# Supplementary note: substitutions in a designed minibinder against a GNAT acetyltransferase

The target is a GNAT superfamily N-acetyltransferase from an unclassified *Luteimonas*.

Target sequence: MPALEIVPLQWVIEDAGVLIGGLSAELYLGWLSIHVLWVDEAVRHRGFGTRLLRHAEDAARAQGAHAAFLDTFDWQALAFYRRHGYACFGTLDDFPPGHTRHFLRKSLVAVDAPP

Starting binder sequence: QKTRIKARSRSAMLAFINAAVDNIKKPTSEAELISAMDILLRLIRRQRLSDEELQEIINKASKRFKIKF

Predicted complex (target, then binder):
């Protein structure tokens, strides 16, 4: 078995020197695994989450990733990730009872890229 | 004001985790508690924290979420 290399990818976003968000992820096996993306509640919906997500995707792509995946609860940021091209590939129902945990993935490369 | 995205250093990792924990809404329901715990686990599981660093984060979360570990 070849040695497994796990590359941590982590960024923060600051506004006037104040930490307002961040993203924590890993790159391995050609995939970007996103663990946490948060933006300060006071400045949500101003595009900072999109900036962090696109930055992480671009960095992962530059390092050879072809796809990204994550999981989120139905009451969390499901709509945000779906707007950015993530599609559900699995769920855990009643986790907790009455709620659903969603597993999402996105291709980081063009589906019909020219030869 | 100016916004910047920058790579996180090891020394900034704890500041990021602490800020993220402070930004978790204090849970007032079971679903909110599960969300808070899920975020906490993602923040710490992915990091190579020392026992001391982990203890500090757990203590902070225990007080904020009103749970015992």
């Amino acid at each position: 078995m070849p040695a497994l290399e796990i590359v941590p990818l982590q960024w923060v976003i600051e506004d006037a020197g104040v930490l307002i968000g961040g993203l924590s992820a890993e790159l391995y096996l050609g995939w970007l695994s996103i663990h946490v993306l948060w933006v300060d509640e006071a400045v949500r919906h101003r595009g900072f989450g999109t900036r962090l997500l696109r930055h992480a995707e671009d960095a992962a792509r530059a390092q050879g990733a072809h796809a990204a995946f994550l999981d989120t609860f139905d009451w969390q940021a499901l709509a945000f990730y779906r707007r950015h091209g993530y599609a559900c590939f699995g769920t855990l129902d009643d986790f907790p009872p009455g709620h659903t945990r969603h597993f999402l993935r996105k291709s980081l490369v063009a589906v019909d890229a020219p030869p | 004001q100016k916004t910047r995205i920058k790579a996180r250093s090891r020394s900034a990792m704890l500041a990021f985790i602490n800020a993220a924990v402070d930004n978790i809404k204090k849970p007032t329901s079971e679903a909110e508690l599960i969300s808070a715990m899920d975020i906490l686990l993602r923040l710490i599981r992915r990091q190579r924290l020392s026992d001391e660093e982990l203890q500090e984060i757990i203590n902070k979360a225990s007080k904020r979420f009103k749970i015992k570990f």

Every structure, contact and score described here was computed by a structure prediction model, and none has been tested by experiment.

## Helix 2 beside E26 and H35

The first candidate carried L43F/R46Q, both on the binder's second helix. In the starting design, L43 packed against target V36. R46 lay over target E26 and H35, with a salt bridge to E26 and a hydrogen bond to H35. The candidate scored below the starting design, which was kept. The model settled on no reliable pose, so the new contacts cannot be read. Losing the positive charge facing E26 may have contributed, but L43F was not tested apart from it.

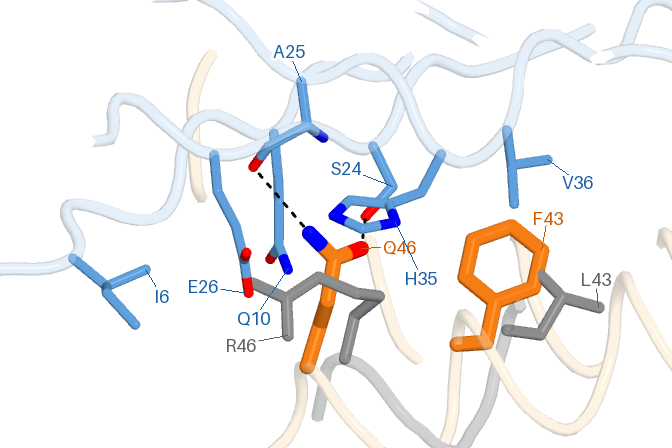
Close-up of L43F/R46Q near target E26, H35 and V36, with the old side chains in gray, the new ones in orange and the target's residues in blue. Only one of the repeated predictions is pictured each time, with dashes for its possible hydrogen bonds; the description keeps to bonds found in a majority of the models.

## Strand 1 along W11 and E14

The next candidate made one substitution, R4L, on the binder's first strand. R4 had paired with target E14 twice, through a backbone hydrogen bond and a salt bridge. The score was level with that of the starting design, which stayed the best so far. L4 turned to target W11 and H55, while the neighboring T3 took up the backbone bond with E14. The nonpolar contact gained may have offset the lost charge pair.

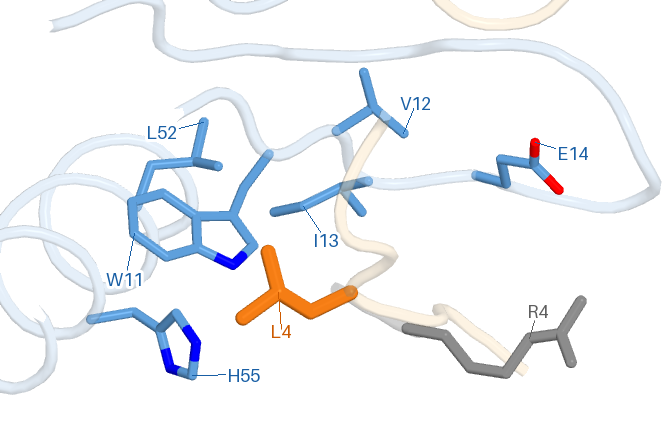
Close-up of R4L, with target W11, E14 and H55 among the residues drawn.

R4L returned in a triple candidate, T3R/R4L/K6P, again built on the starting design. T3 had packed on target F48 and hydrogen-bonded to R51. K6 had a backbone hydrogen bond with target V12, packed on it, and formed a salt bridge with E14. This candidate scored above the starting design and replaced it as the best design so far. R3 now made both the backbone bond and the salt bridge with E14, L4 sat among W11, I13, R51, L52 and H55, and P6 rested on W11. The likely advantage is that a positive charge still met E14 while leucine filled the nonpolar site. R4L alone had not raised the score, so T3R, K6P or the combination mattered, and the trial cannot say which.

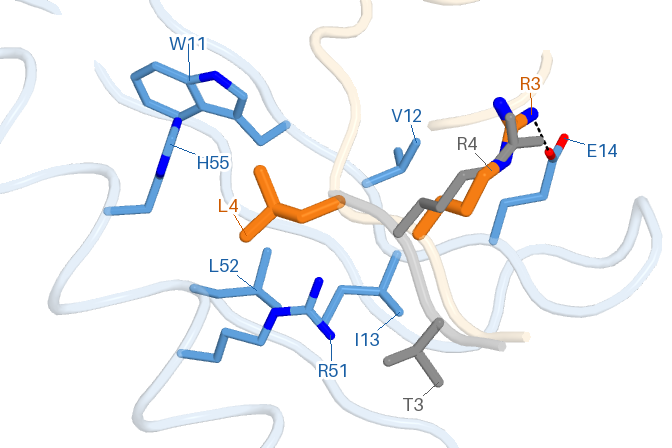
Close-up of T3R/R4L, with target W11, E14, R51 and H55 among the residues drawn.

## Helix 1 and the loop at position 7

A four-part candidate followed: A7R/A15M/F16D/Q47R. A7, in the loop after strand 1, made a backbone hydrogen bond with target Q10 and packed on it. On helix 1, A15 came only marginally near target L19, while F16 packed on V12, G22, L23 and S24. Q47, in a later loop, had little contact with Q10. The candidate scored far below the best design so far, which was retained. No trustworthy pose emerged. Placing a negative charge where F16 had met V12 and L23 is a plausible cause, though the four substitutions cannot be separated.

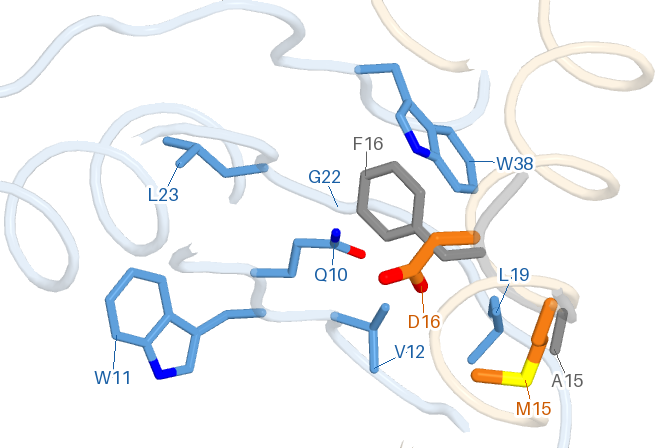
Close-up of A15M/F16D, laid onto the earlier design's pose, with target V12, L19, G22 and L23 among the residues drawn.

Position 7 was then changed alone, with A7V. This candidate scored above the best design so far and took its place. V7 kept the backbone bond and the packing on Q10, and also reached target W11. A few contacts elsewhere moved: L4 left L52, I5 left V12, and A31 on helix 2 shifted from W75 to H99. The larger nonpolar side chain probably helped by covering more of W11.

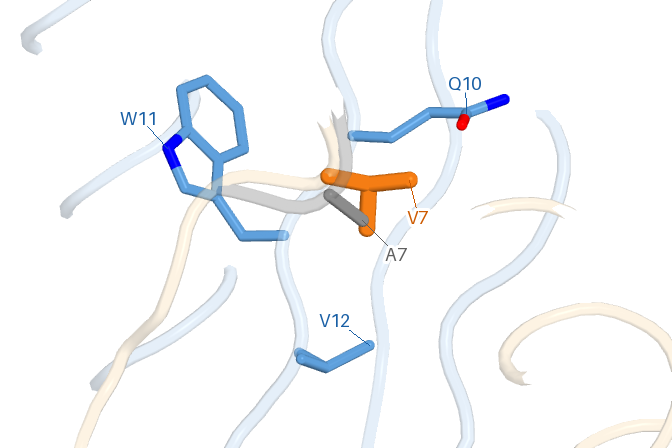
Close-up of A7V beside target Q10, W11 and V12.

## Position 4 and the W75 edge

L4F was tested by itself. L4 was packing on target W11, I13, R51 and H55. The candidate scored below the best design so far and was not carried forward. F4 touched I13, R51 and L52 but gave up W11 and H55, and the backbone hydrogen bond from K2 to R51 disappeared. The bulkier ring probably suited this site less well than leucine did.

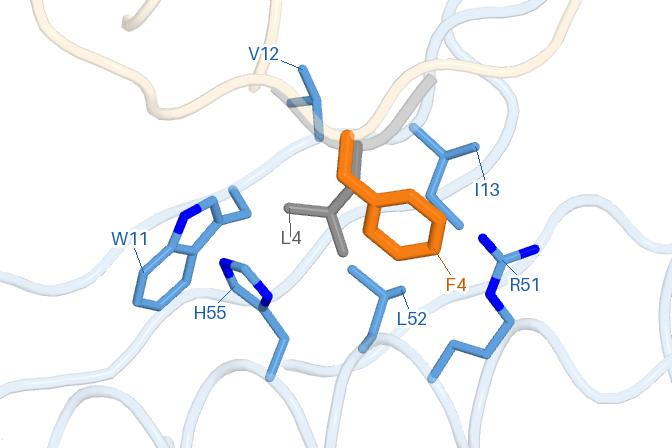
Close-up of L4F, with target W11, I13, R51, L52 and H55 among the residues drawn.

The candidate R3K/A31L/I34M paired a strand change with two on helix 2. R3 held E14 through its backbone bond and salt bridge, A31 packed on target H99, and I34 packed on P96. The score fell below that of the best design so far, which stayed in place. L31 and M34 both gained contact with W75, but K3 kept only the backbone bond with E14. The missing salt bridge may have weighed against the candidate, though the three changes were not separated.

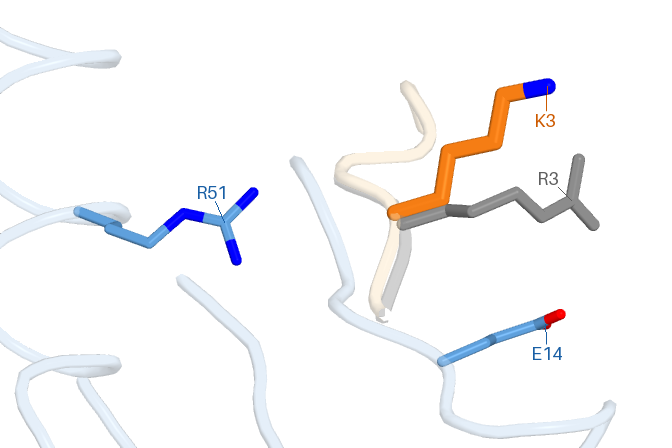
Close-up of R3K beside target E14 and R51.

L4Y/N23L came next. L4 had the same neighbors as before, and N23, on helix 1, packed on target W38. This candidate scored far below the best design so far, which was kept. The model gave no dependable pose, so the contacts do not explain the drop. Tyrosine is larger and more polar than leucine, which may be a poor match for the site, but N23L could also be responsible.

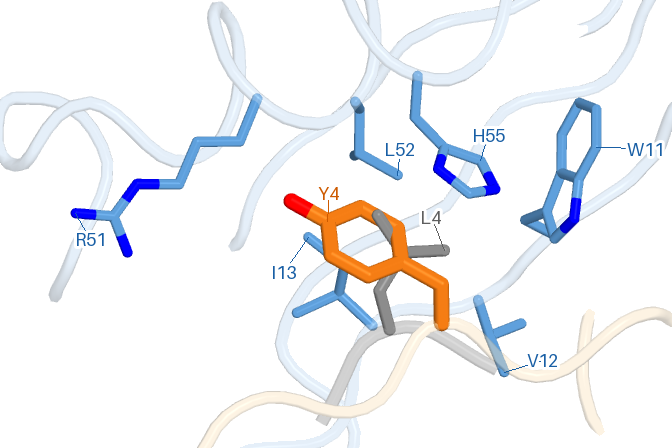
Close-up of L4Y, with target W11, I13, R51, L52 and H55 among the residues drawn.

A31V tested the helix 2 position alone, where A31 packed on H99. Its score was indistinguishable from that of the best design so far, which was left unchanged. V31 touched both W75 and H99. I34 and S35 also packed on W75, and S35 gained a hydrogen bond to Q76. The contacts do not show why these additions brought no benefit.

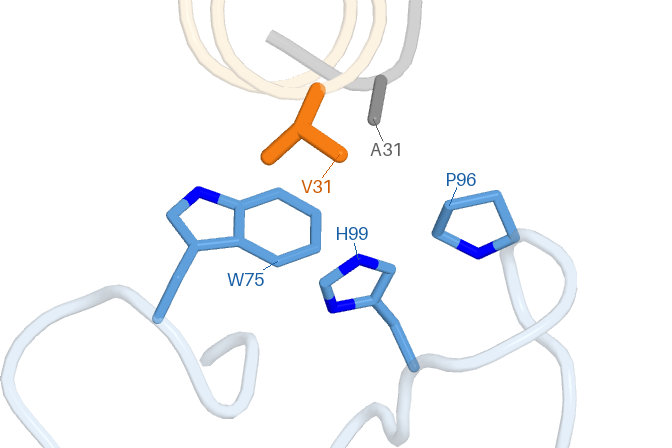
Close-up of A31V beside target W75, P96 and H99.

## The N-terminal end and helix 2

The candidate K2E/R3L/I5M/A19G changed three residues at the start of the binder and one on helix 1. K2 packed on target D15, I20 and F48, formed a salt bridge with D15, and made a backbone hydrogen bond to R51. R3 was paired with E14, I5 had a backbone bond with V12 and packed on E14, and A19 packed on L19 and W38. The candidate scored below the best design so far and was set aside. E2 now faced D15 with a like charge, L3 had no salt bridge to E14, and G19 had almost lost W38. The reversed charge at position 2 is a reasonable suspect, but only one of four changes.

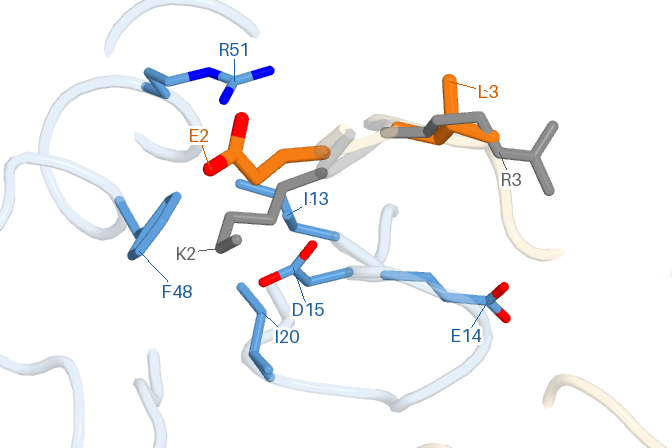
Close-up of K2E/R3L, with target E14, D15, F48 and R51 among the residues drawn.

A31L/I39M placed two substitutions on helix 2. A31 packed on H99, while I39 had no lasting contact with the target. The pair scored above the best design so far and became the new one. L31 packed on W75 and H99, M39 reached V36, and I34 added F73 and W75. Greater nonpolar coverage along this helix probably helped. Since A31V alone had changed nothing, I39M or the pairing may have been important.

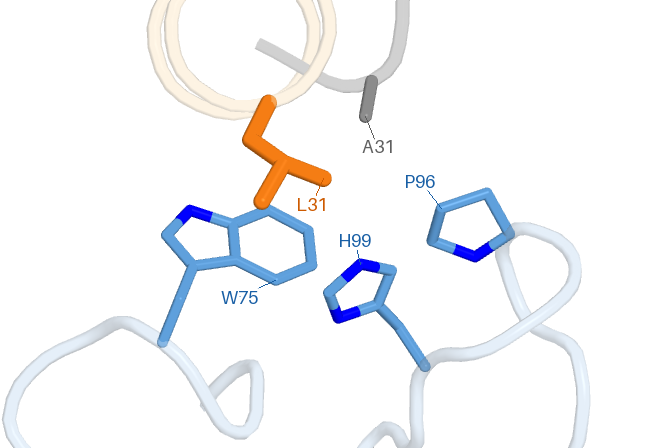
Close-up of A31L beside target W75, P96 and H99.

The next candidate was L4V/I34P. L4 packed on W11, R51 and H55, and I34 packed on F73, W75 and P96. It scored below the best design so far, which remained the basis for further changes. V4 still touched all of its old neighbors, plus I13 and L52, whereas P34 kept only P96. L31 also lost W75, and R3 lost its backbone bond with E14. The reduced nonpolar contact around position 34 may explain the drop better than V4 does, though the two came together.

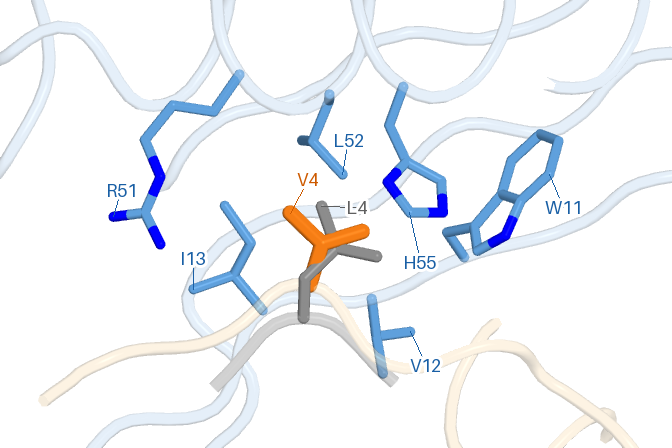
Close-up of L4V, with target W11, I13, R51, L52 and H55 among the residues drawn.

R3Y/L4W/S35P/Q47E was a broader candidate. R3 by then held E14 through the backbone alone, L4 packed as before, S35 hydrogen-bonded to target W75 and Q76, and Q47 had slight contact with Q10. The score was far below that of the best design so far, which was kept. Y3 made only fleeting contacts, W4 lost W11 and H55, and P35 packed on W75 without the hydrogen bonds. E47 did gain one to Q10, but K2 lost its links to D15 and R51. Tryptophan may be too large for position 4, though the four changes remain entangled.

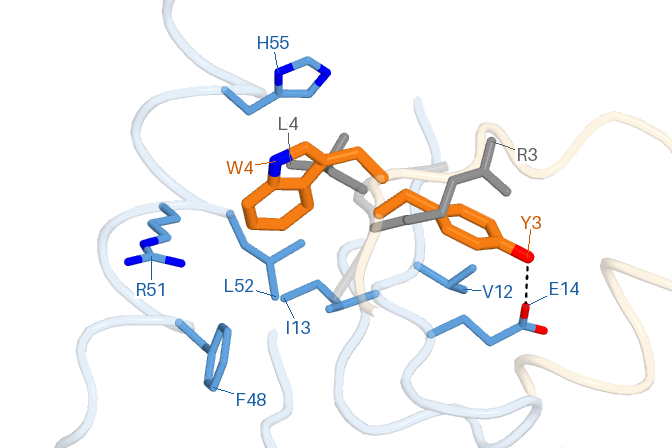
Close-up of R3Y/L4W, with target E14, F48, R51 and L52 among the residues drawn.

## Positions 2, 5, 20 and 46

K2G/I5L/A20V/R46K touched both ends of the interface. K2 still had its salt bridge with D15, its packing on I20 and F48, and its backbone bond to R51. I5 made a backbone bond with V12 and packed on E14, A20 packed on W38, and R46 engaged E26 and H35. The candidate scored above the best design so far and replaced it. G2 kept only the backbone bond to R51, which Q1 now made as well. L5 and V20 kept the contacts of their predecessors. K46 gave up the salt bridge with E26 but hydrogen-bonded to S24, H35 and the backbone of A25. V20's larger nonpolar side chain against W38 may have helped, but no single change can be credited.

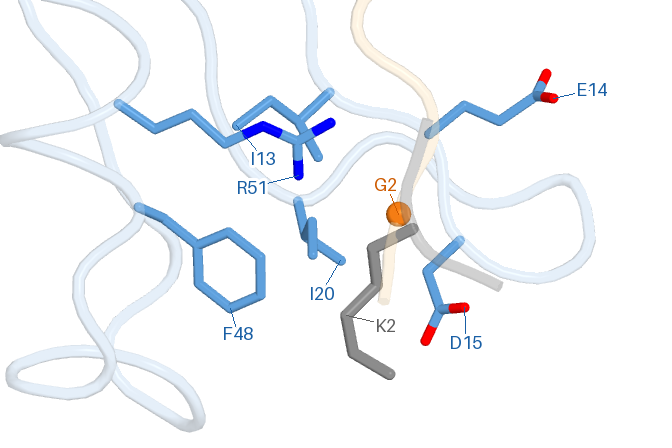
Close-up of K2G, with target E14, D15, F48 and R51 among the residues drawn.

## Position 35 and its surroundings

S35Y was a single substitution on helix 2, where S35 hydrogen-bonded to target W75. The score matched that of the best design so far, and the substitution was not adopted. Y35 packed on Q76 in place of that bond, while L31 lost a backbone hydrogen bond to W75. The packing gained may simply have balanced the polar contacts lost.

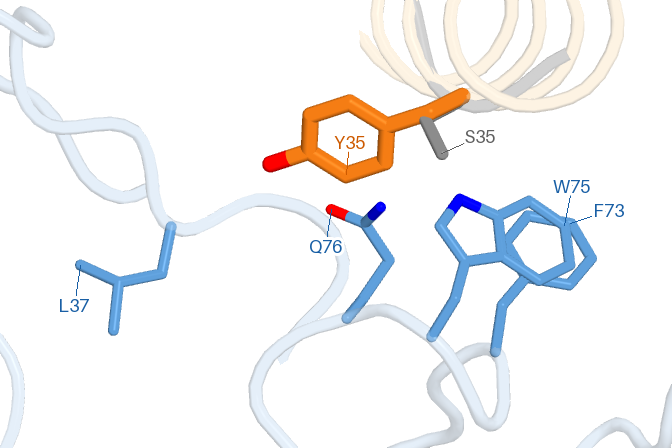
Close-up of S35Y beside target L37, F73, W75 and Q76.

Q1S/S35G/E52Q followed. Q1 made a backbone hydrogen bond to R51, S35 was bonded to W75, and E52, on helix 3, had no stable contact. Again the score was much the same, and the best design so far stood. S1 kept the backbone bond, G35 hardly met W75 or Q76, and Q52 remained clear of the target. The side chains exchanged here probably contributed little.

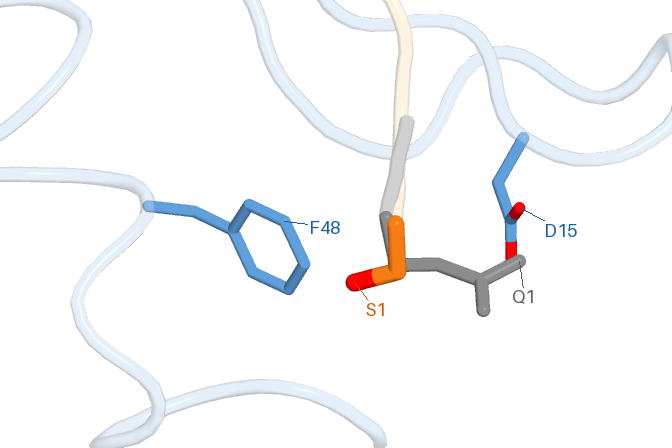
Close-up of Q1S beside target D15 and F48.

L4K/A19Q/I24M/I34V spanned strand 1, helix 1, the loop after it and helix 2. L4 packed on W11 and H55, A19 on L19 and W38, and I34 on F73, W75 and P96, while I24 had slight contact with W38. The candidate scored far below the best design so far and was not adopted. K4 gained a hydrogen bond to H55, but Q19 lost W38, V34 lost P96, and K46 lost its bonds to H35 and A25. A charged side chain beside W11 and I13 is a likely liability, though the other three changes may share the blame.

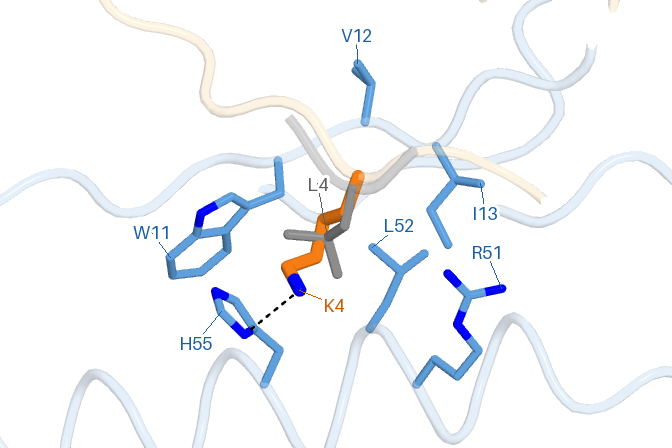
Close-up of L4K, with target W11, I13, R51 and H55 among the residues drawn.

The best design overall was therefore the one that introduced K2G/I5L/A20V/R46K, and it scored far above the starting design.

Final binder sequence: QGRLLPVRSRSAMLAFINAVVDNIKKPTSELELISAMDMLLRLIRKQRLSDEELQEIINKASKRFKIKF

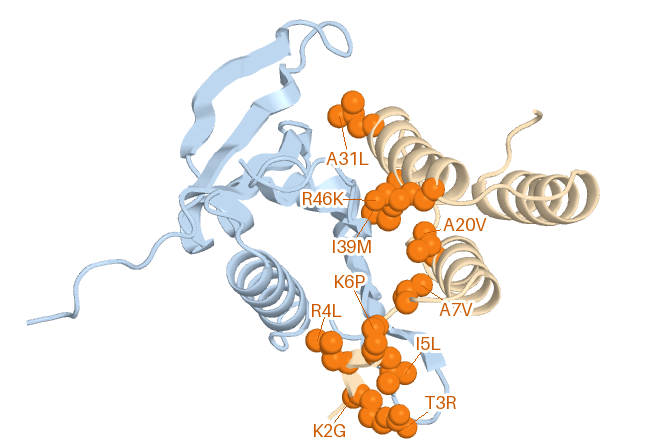
The whole final complex, with the target in pale blue, the binder in pale orange and the side chains that differ from the start shown as orange spheres.

## What this target wants from a binder

The predictions favor a first strand that pairs its backbone with target Q10, V12 and E14 and turns nonpolar side chains toward W11. Position 4 favors leucine. Phenylalanine alone lowered the score, and tyrosine, valine, tryptophan and lysine each appeared in lower-scoring combinations. Valine at position 7 has the clearest support, having raised the score by itself.

Arginine was retained at position 3, though its salt bridge to E14 is absent from the final model, so the value of its charge is uncertain. At position 2, a backbone bond to R51 appears sufficient, and a negative charge beside D15 is best avoided.

On the helices, the predictions favor F16 against V12, G22 and L23, small nonpolar residues at 19 and 20 near W38, and leucine at 31, isoleucine at 34 and methionine at 39 along W75, F73 and V36. Most of this support comes from combined changes. Position 46 favors a positively charged residue near H35, while position 35 tolerated serine, tyrosine and glycine. Above all, the predictions advise against putting charge into the nonpolar sites around positions 4 and 16, with the caution that neither case was tested alone.